User: An acyl dehydratase offers an exposed strand edge, with acidic side chains on one flank and a partly hydrophobic helix on the other. How can a minibinder satisfy backbone, charges and greasy surface at once?

Target: MFESVVAANRAALAAFGLDADGTDERETTDRIEADEDLPEWDTETTASAPDDVSVGDRFEFSKTISDGDVREFAAASGDTNPLHLDDEFAEKTRFQGRIAHGTLVGGLISAALARVPGLVIYLSQDLEFHNPVRIGEHLTASCEIIEDLGNNQYRLSTPVHNEDGETVIEGEAVILIDEQPE

Starting binder: SEEERLRRLERLAERVVERAREIIRRLSEEYGMDVRAEIVMVEAGGRFYVLVIVIVRTEGSEEFREELRREMRRLFDEYREIFSKLLLYQD

Predicted starting complex, target first:
Amino acid sequence: MFESVVAANRAALAAFGLDADGTDERETTDRIEADEDLPEWDTETTASAPDDVSVGDRFEFSKTISDGDVREFAAASGDTNPLHLDDEFAEKTRFQGRIAHGTLVGGLISAALARVPGLVIYLSQDLEFHNPVRIGEHLTASCEIIEDLGNNQYRLSTPVHNEDGETVIEGEAVILIDEQPE
Amino acid sequence: SEEERLRRLERLAERVVERAREIIRRLSEEYGMDVRAEIVMVEAGGRFYVLVIVIVRTEGSEEFREELRREMRRLFDEYREIFSKLLLYQD
Repeated sequence: MFESVVAANRAALAAFGLDADGTDERETTDRIEADEDLPEWDTETTASAPDDVSVGDRFEFSKTISDGDVREFAAASGDTNPLHLDDEFAEKTRFQGRIAHGTLVGGLISAALARVPGLVIYLSQDLEFHNPVRIGEHLTASCEIIEDLGNNQYRLSTPVHNEDGETVIEGEAVILIDEQPE
Repeated sequence: SEEERLRRLERLAERVVERAREIIRRLSEEYGMDVRAEIVMVEAGGRFYVLVIVIVRTEGSEEFREELRREMRRLFDEYREIFSKLLLYQD
């Protein structure tokens, strides 16, 4: 009983992108580069300053999901389900092969929204997971501001699609754009 | 005081949890859906977070899932001081 409470707290912190002490602070200014064996990360934005953010602005992030990504996510998150890590196990499931963690794929939305100018704080989010993602798939998170809620709060659509245009995640988010520290 | 502020936020988060549970129960009964749900509330850094996870086991659930997302968005919009997330899966 107590174990489920502790596990639930860590899961909630992870789901909101918080470390163990609940901090959402940026530690570094340098970006981690993409794996050299895969297509480079691609980003696109339509707004470069907080004052320029308005309905219709788009923020995109694309990357290929590598085997290394899945293994590193499993190590960092503690989600070591063999469906993601063990080819023999996964081949025997209805997926007939390994698939990426849904939450790892959801991280592409966070990467896209990191391109929003200012400090982005999620106030709420809903995600529906549609299609599984296989190792090696190239995905695009395409976030668009669909409503200005006032007080620097915005609603966005946050879908993720694969190369064939199939929806992997359907979702929305409400964010607050705050001033960056410094 | 900060203790009074946190106590107020805790009460609000508890209402979000209660309301989310009622939404899930009512819609699952209305649409005849077999669902598994977990709702977690956590305090961190002077803020309250509510995570709602729903796994739908019944096929042909699109209308249920659309209505669930719609009602959760409305709930979350009502309580914007509480940081809330819905994760929805079809099993």

Reply: The starting design pairs its third strand with target L123 to F129 and faces the acids with arginines from its second helix. Every structure and binding verdict here comes from prediction, not measurement. Each candidate is compared with the template, the best design so far. Swapped residues are the binder's, and their partners the target's.

User: Binder R80 hydrogen-bonds to Q153, F83 lies against I121 to L123, L86 pairs with the target strand, and D91 salt-bridges R94. Does R80E+F83D+L86V+D91A hold on as well as before?

Reply: No, it is predicted to hold far less well, with no reliable placement. Putting charge against a hydrophobic patch may contribute.

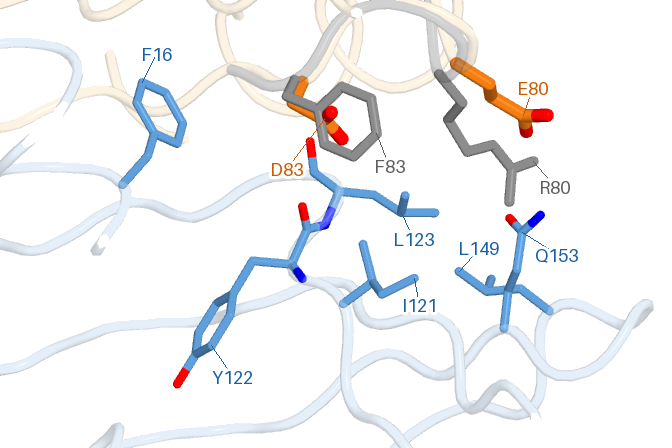
F83D and R80E on the earlier pose near target Y122 and Q153, with old side chains gray, new ones orange and target residues blue. Each close-up shows one of several predicted models, with close polar atoms joined by dashes; the discussion ignores those that don't recur across predictions.

User: Binder V42 touches N9 and A12, and D77 salt-bridges R155. Would V42N+D77Y make binding worse or better?

Reply: Much worse in the prediction, which finds no settled pose. Sacrificing both a nonpolar contact and a charge pair could explain it.

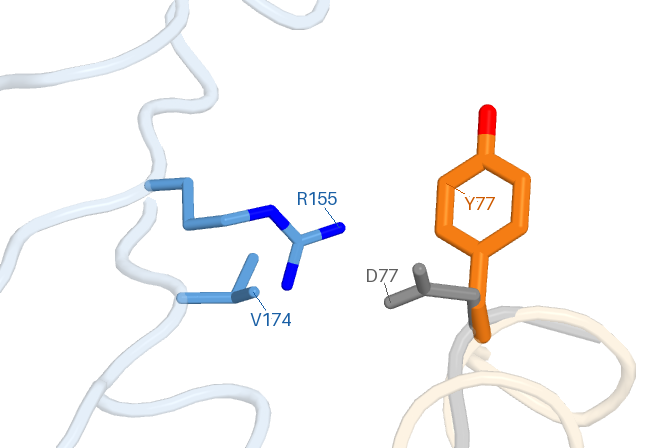
D77Y on the earlier pose, beside target R155 and V174.

User: On the third strand, K85 contacts A15, F16 and Q125, while L86 rests on D126. What happens with K85L+L86F?

Reply: Predicted binding gets far weaker, and the pose is uncertain. Leucine cannot make lysine's side-chain hydrogen bonds, and phenylalanine may crowd the pairing.

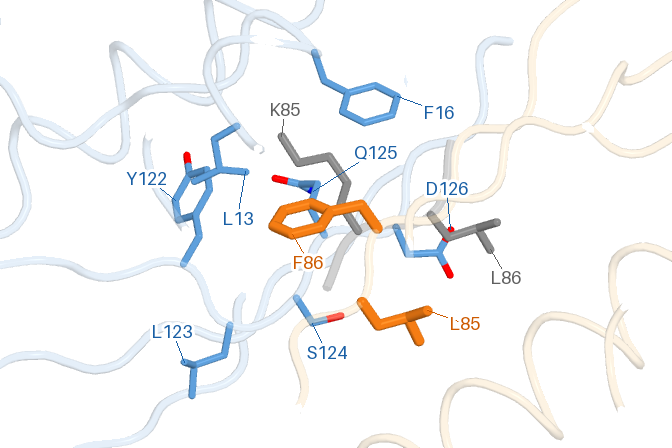
K85L and L86F near target F16, Q125 and D126.

User: Binder L51 touches A15, R73 bridges D126 and E172, R80 reaches Q153, and L88 lies against E128. What about L51I+R73P+R80N+L88M?

Reply: Binding is expected to drop steeply, with no dependable pose. Proline is one suspect, since it removes a charge and tends to break helices.

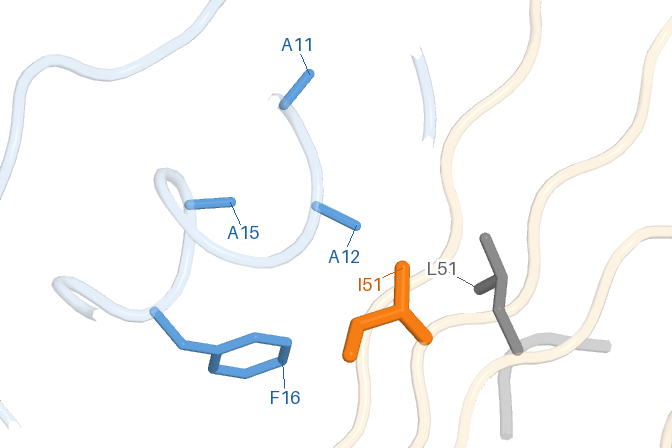
L51I near target A12, A15 and F16.

User: L51M+R80F+L86W+Q90V alters the contacts with target A15, Q153 and D126, plus a glancing one with F129. The consequence?

Reply: Decline, predicted to be large. No convincing complex emerges, so crowding by the two aromatics is only a guess.

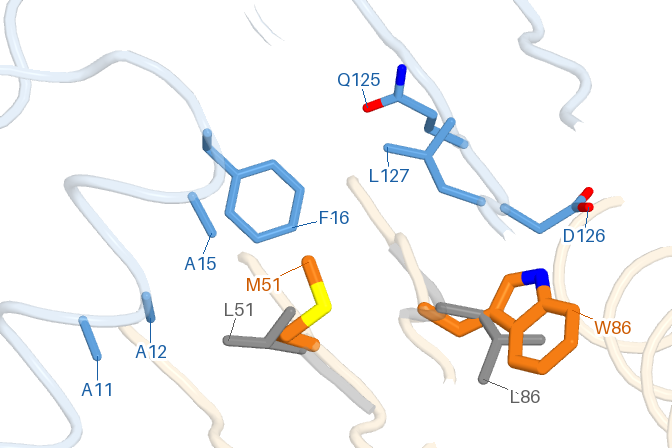
L51M and L86W on the earlier pose, near target A15 and D126.

User: Binder V52, on the second strand, has no steady partner, while K85 hydrogen-bonds to A15 and Q125. Would V52I+K85Q leave binding unaffected?

Reply: No, predicted binding rises, and this becomes the template. Q85 keeps the Q125 bond while the pose shifts, bringing binder R36, E38 and V40 onto target F2, V6 and R10. Releasing A15 may let the sheet settle along that helix, though I52 could also contribute.

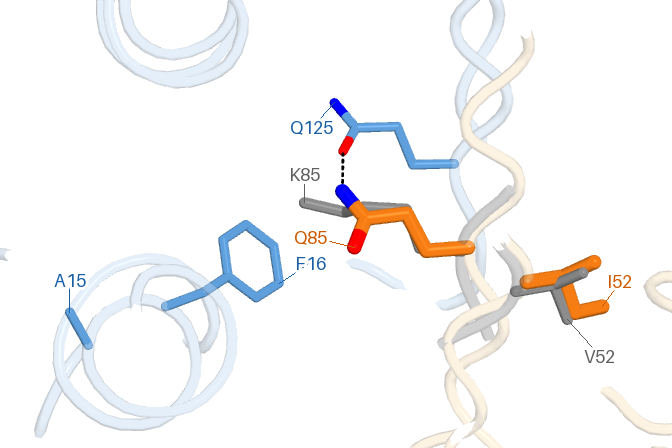
K85Q and V52I, with target A15, F16 and Q125.

User: Binder D77 pairs with R155, I82 grazes L123, F83 covers F16 and Y122 to S124, and L88 meets E128. Does D77Q+I82L+F83I+L88V hold on as well?

Reply: No, the modelled hold is weaker. V88 preserves the backbone pairing, but Q77 loses the salt bridge and I83 hardly reaches Y122 and L123. Either loss could matter.

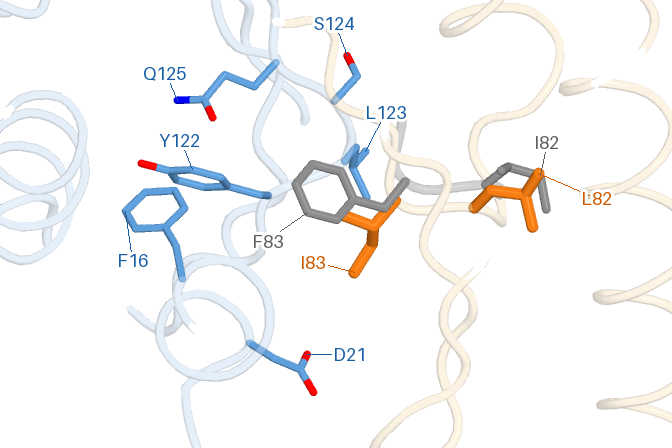
F83I and I82L near target Y122 and L123.

User: Binder R21 has no regular partner, R36 and I55 touch F2, R36 also bridges E3, and Q85 bonds to Q125. Is R21E+R36D+I55T+Q85L worse or better?

Reply: Far worse, by prediction. In a shifted pose, E21 bonds to S4 and L85 makes backbone bonds with L123 and Q125. The smaller, polar D36 and T55 largely abandon F2, probably part of the cost.

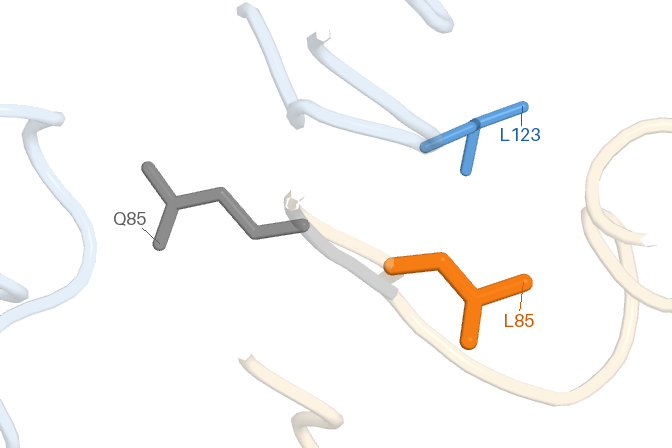
Q85L near target L123, with the old binder laid onto the new pose.

User: Binder R69 bridges D126, E128 and E170, and L87 contacts N9, L127 and F129. What if we go with R69H+L87Q?

Reply: Computed binding weakens greatly. The pose shifts, H69 hydrogen-bonds to S124 and D126, and Q87 only brushes N9 and Q125. Those contacts seem a poor exchange for salt bridges and hydrophobic packing.

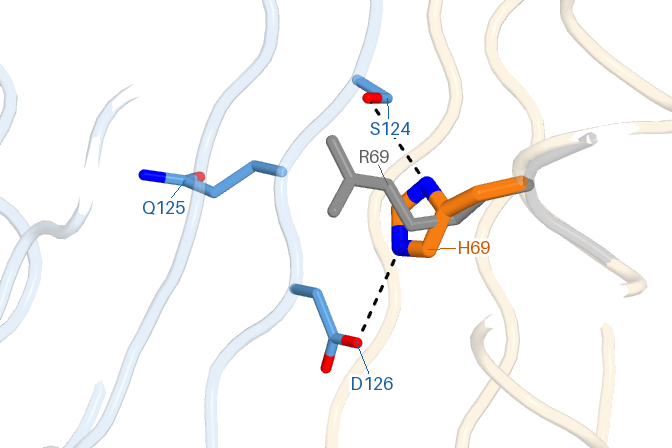
R69H near target S124 and D126, with the old binder laid onto the new pose.

User: In the binder's sheet, V42 skims L13, and R47 skims I121 and Y122. What happens in the V42A+R47W candidate?

Reply: Binding is predicted to go up, and both swaps join the template. Neither new residue has a steady partner, so the cause is unclear. Elsewhere, binder R73 leaves the like-charged target R155 and takes over R69's bridge to D126, possibly easing repulsion.

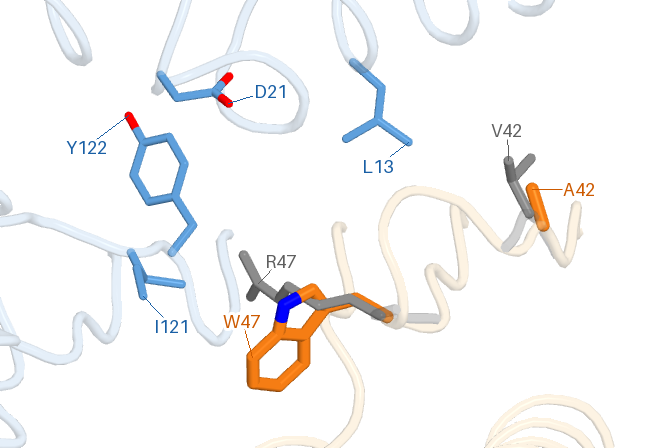
R47W and V42A, with target L13, I121 and Y122.

User: Binder F76, on the second helix, rests on S124, and L87 still meets N9, L127 and F129. A verdict on F76I+L87Q?

Reply: Decline, a severe one in the model, with no trustworthy pose. Glutamine probably suits that greasy spot poorly, but its effect is not isolated.

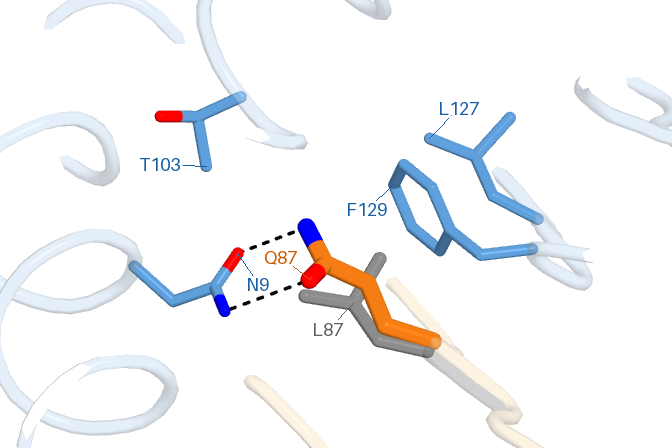
L87Q near target N9, L127 and F129.

User: Binder Y49, on the second strand, leans on L13, and D77 pairs with R155. Is binding unaffected by Y49M+D77E?

Reply: No, predicted binding drops. M49 touches L13 and F16, and E77 keeps the bridge. Binder R80 slips off L149, but the contacts offer no clear explanation.

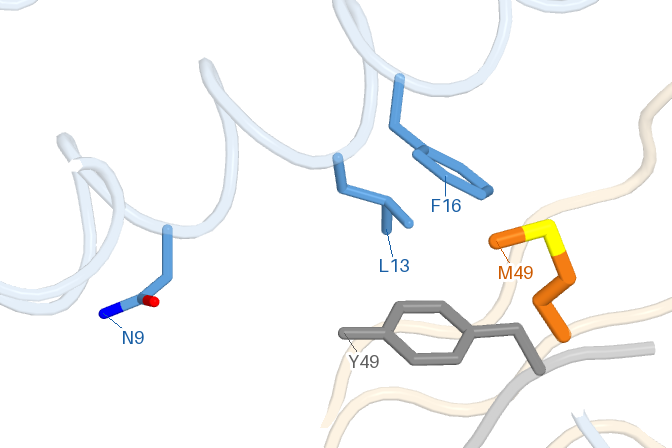
Y49M near target L13 and F16.

User: Binder A44 touches L18, L51 grazes N9, E66 has no steady partner, and Y89 sits against V5 and F129. Does A44H+L51A+E66R+Y89F hold on as well?

Reply: Yes, and it is predicted to hold better, making it the template. F89 keeps both hydrophobic partners, A51 still grazes N9, and H44 and R66 make no lasting contact. Binder Y49 gains a hydrogen bond to N9, I53 reaches F2, and R69 regains D126 from R73. The smaller A51 may let the sheet approach, though no single swap can be credited.

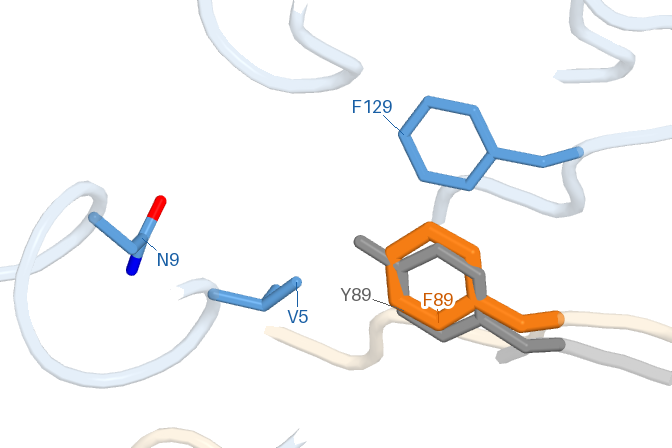
Y89F near target V5 and F129.

User: Binder R69 lies against D126, E128 and E170, bridging each, and S84 pairs with the backbone of L123 and Q125. Would R69K+S84D be worse or better?

Reply: Much worse, as computed. D84 keeps the pairing, but K69 loses the D126 bridge and the packing against E128 and E170. Lysine may span the acids less well than arginine's broad head, and D84 adds negative charge near an acidic strand.

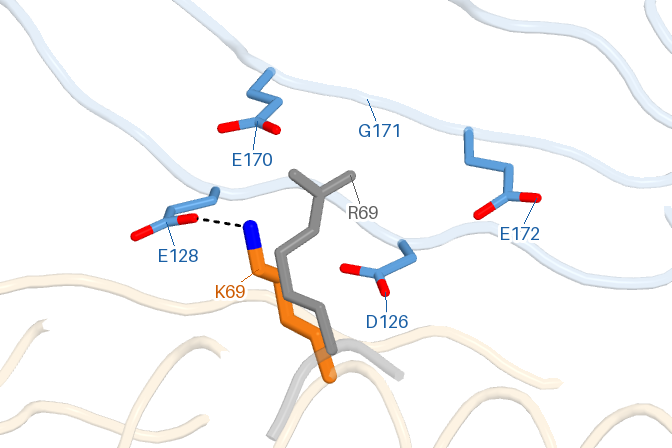
R69K among target D126, E128 and E170.

User: Binder R69 holds those acids, while Q90 hydrogen-bonds to F129 and H130. What happens with R69N+Q90H?

Reply: Modelled binding gets far weaker, in a different pose. N69 bonds to S124, and H90 to D126 and L127. Losing the positive anchor plausibly lets the binder slide.

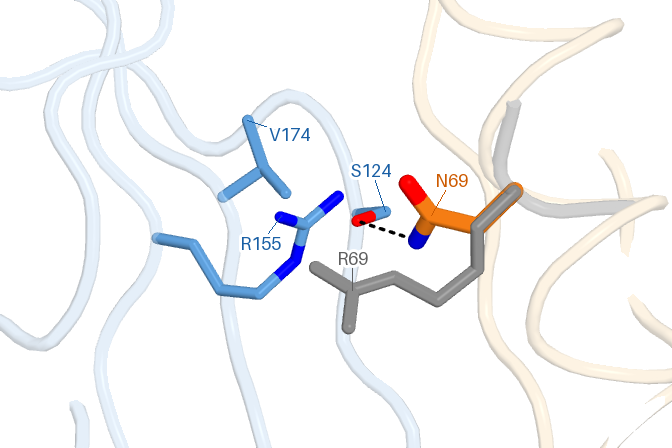
R69N near target S124 and R155, with the old binder laid onto the new pose.

User: Binder L86 and L88 pair with the target strand and rest on D126 and E128. What happens in L86I+L88M?

Reply: Binding is expected to fall sharply. Both positions keep their contacts, and only binder Y49's bond to N9 disappears, so the size of the fall is unexplained.

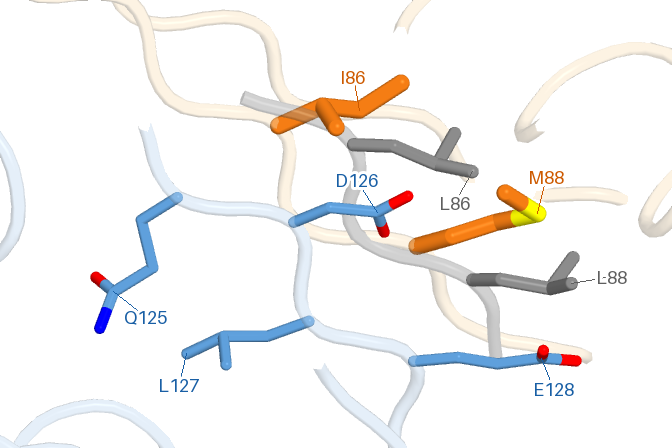
L88M and L86I along target Q125 to E128.

User: Binder E38 and I55 touch F2, R73 bridges E172 beside R155, and S84 pairs with the target strand. A verdict on E38D+I55T+R73M+S84G?

Reply: Decline, predicted to be steep, with no credible placement. Less cover for F2, a missing charge and a floppier strand could all contribute.

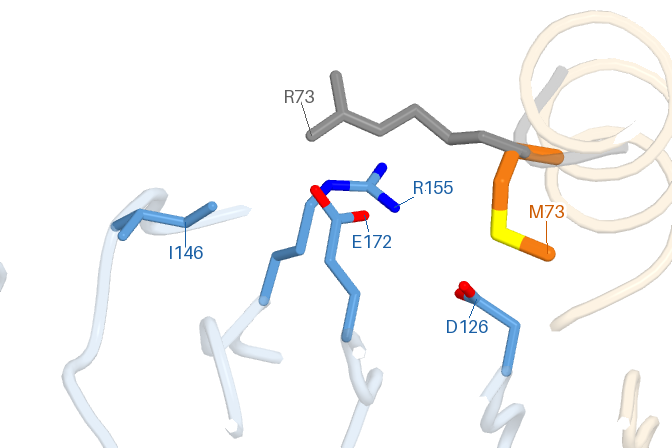
R73M near target D126, R155 and E172.

User: Which design comes out best?

Reply: The one carrying V42A+A44H+R47W+L51A+V52I+E66R+K85Q+Y89F, with a confidently modelled interface and far better predicted binding than the start: SEEERLRRLERLAERVVERAREIIRRLSEEYGMDVRAEIVMAEHGGWFYVAIIVIVRTEGSEEFRRELRREMRRLFDEYREIFSQLLLFQD

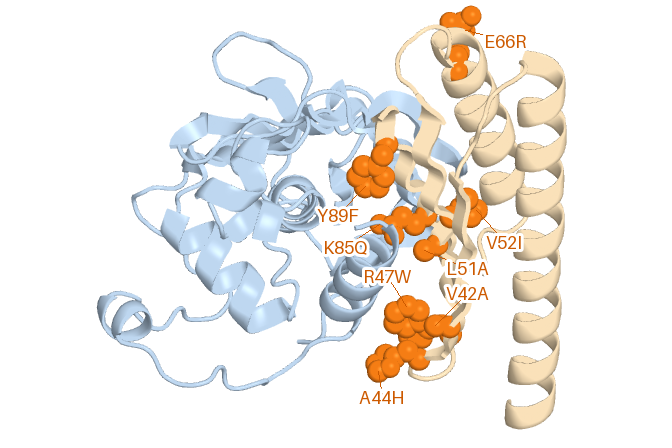
The final complex, with the target pale blue, the binder pale orange and changed side chains as orange spheres.

User: What does this target want from a binder?

Reply: The predictions favor a strand whose positions 84, 86 and 88 pair with target L123 to F129, with leucine kept at 86 and 88. Around it they favor hydrophobic binder residues: F83 against Y122 and L123, L87 and F89 against F129, and I53 and I55 over F2. Polar Q85 suits target Q125 and N9. On the charged flank, they favor binder R69 across D126, E128 and E170, supported by R65 and R73, with D77 opposite target R155.

Because swaps come in groups, the warnings are inferences: avoid replacing binder R69, putting polar side chains at 55, 83 or 87, or introducing proline into the contacting helix or glycine into the pairing strand.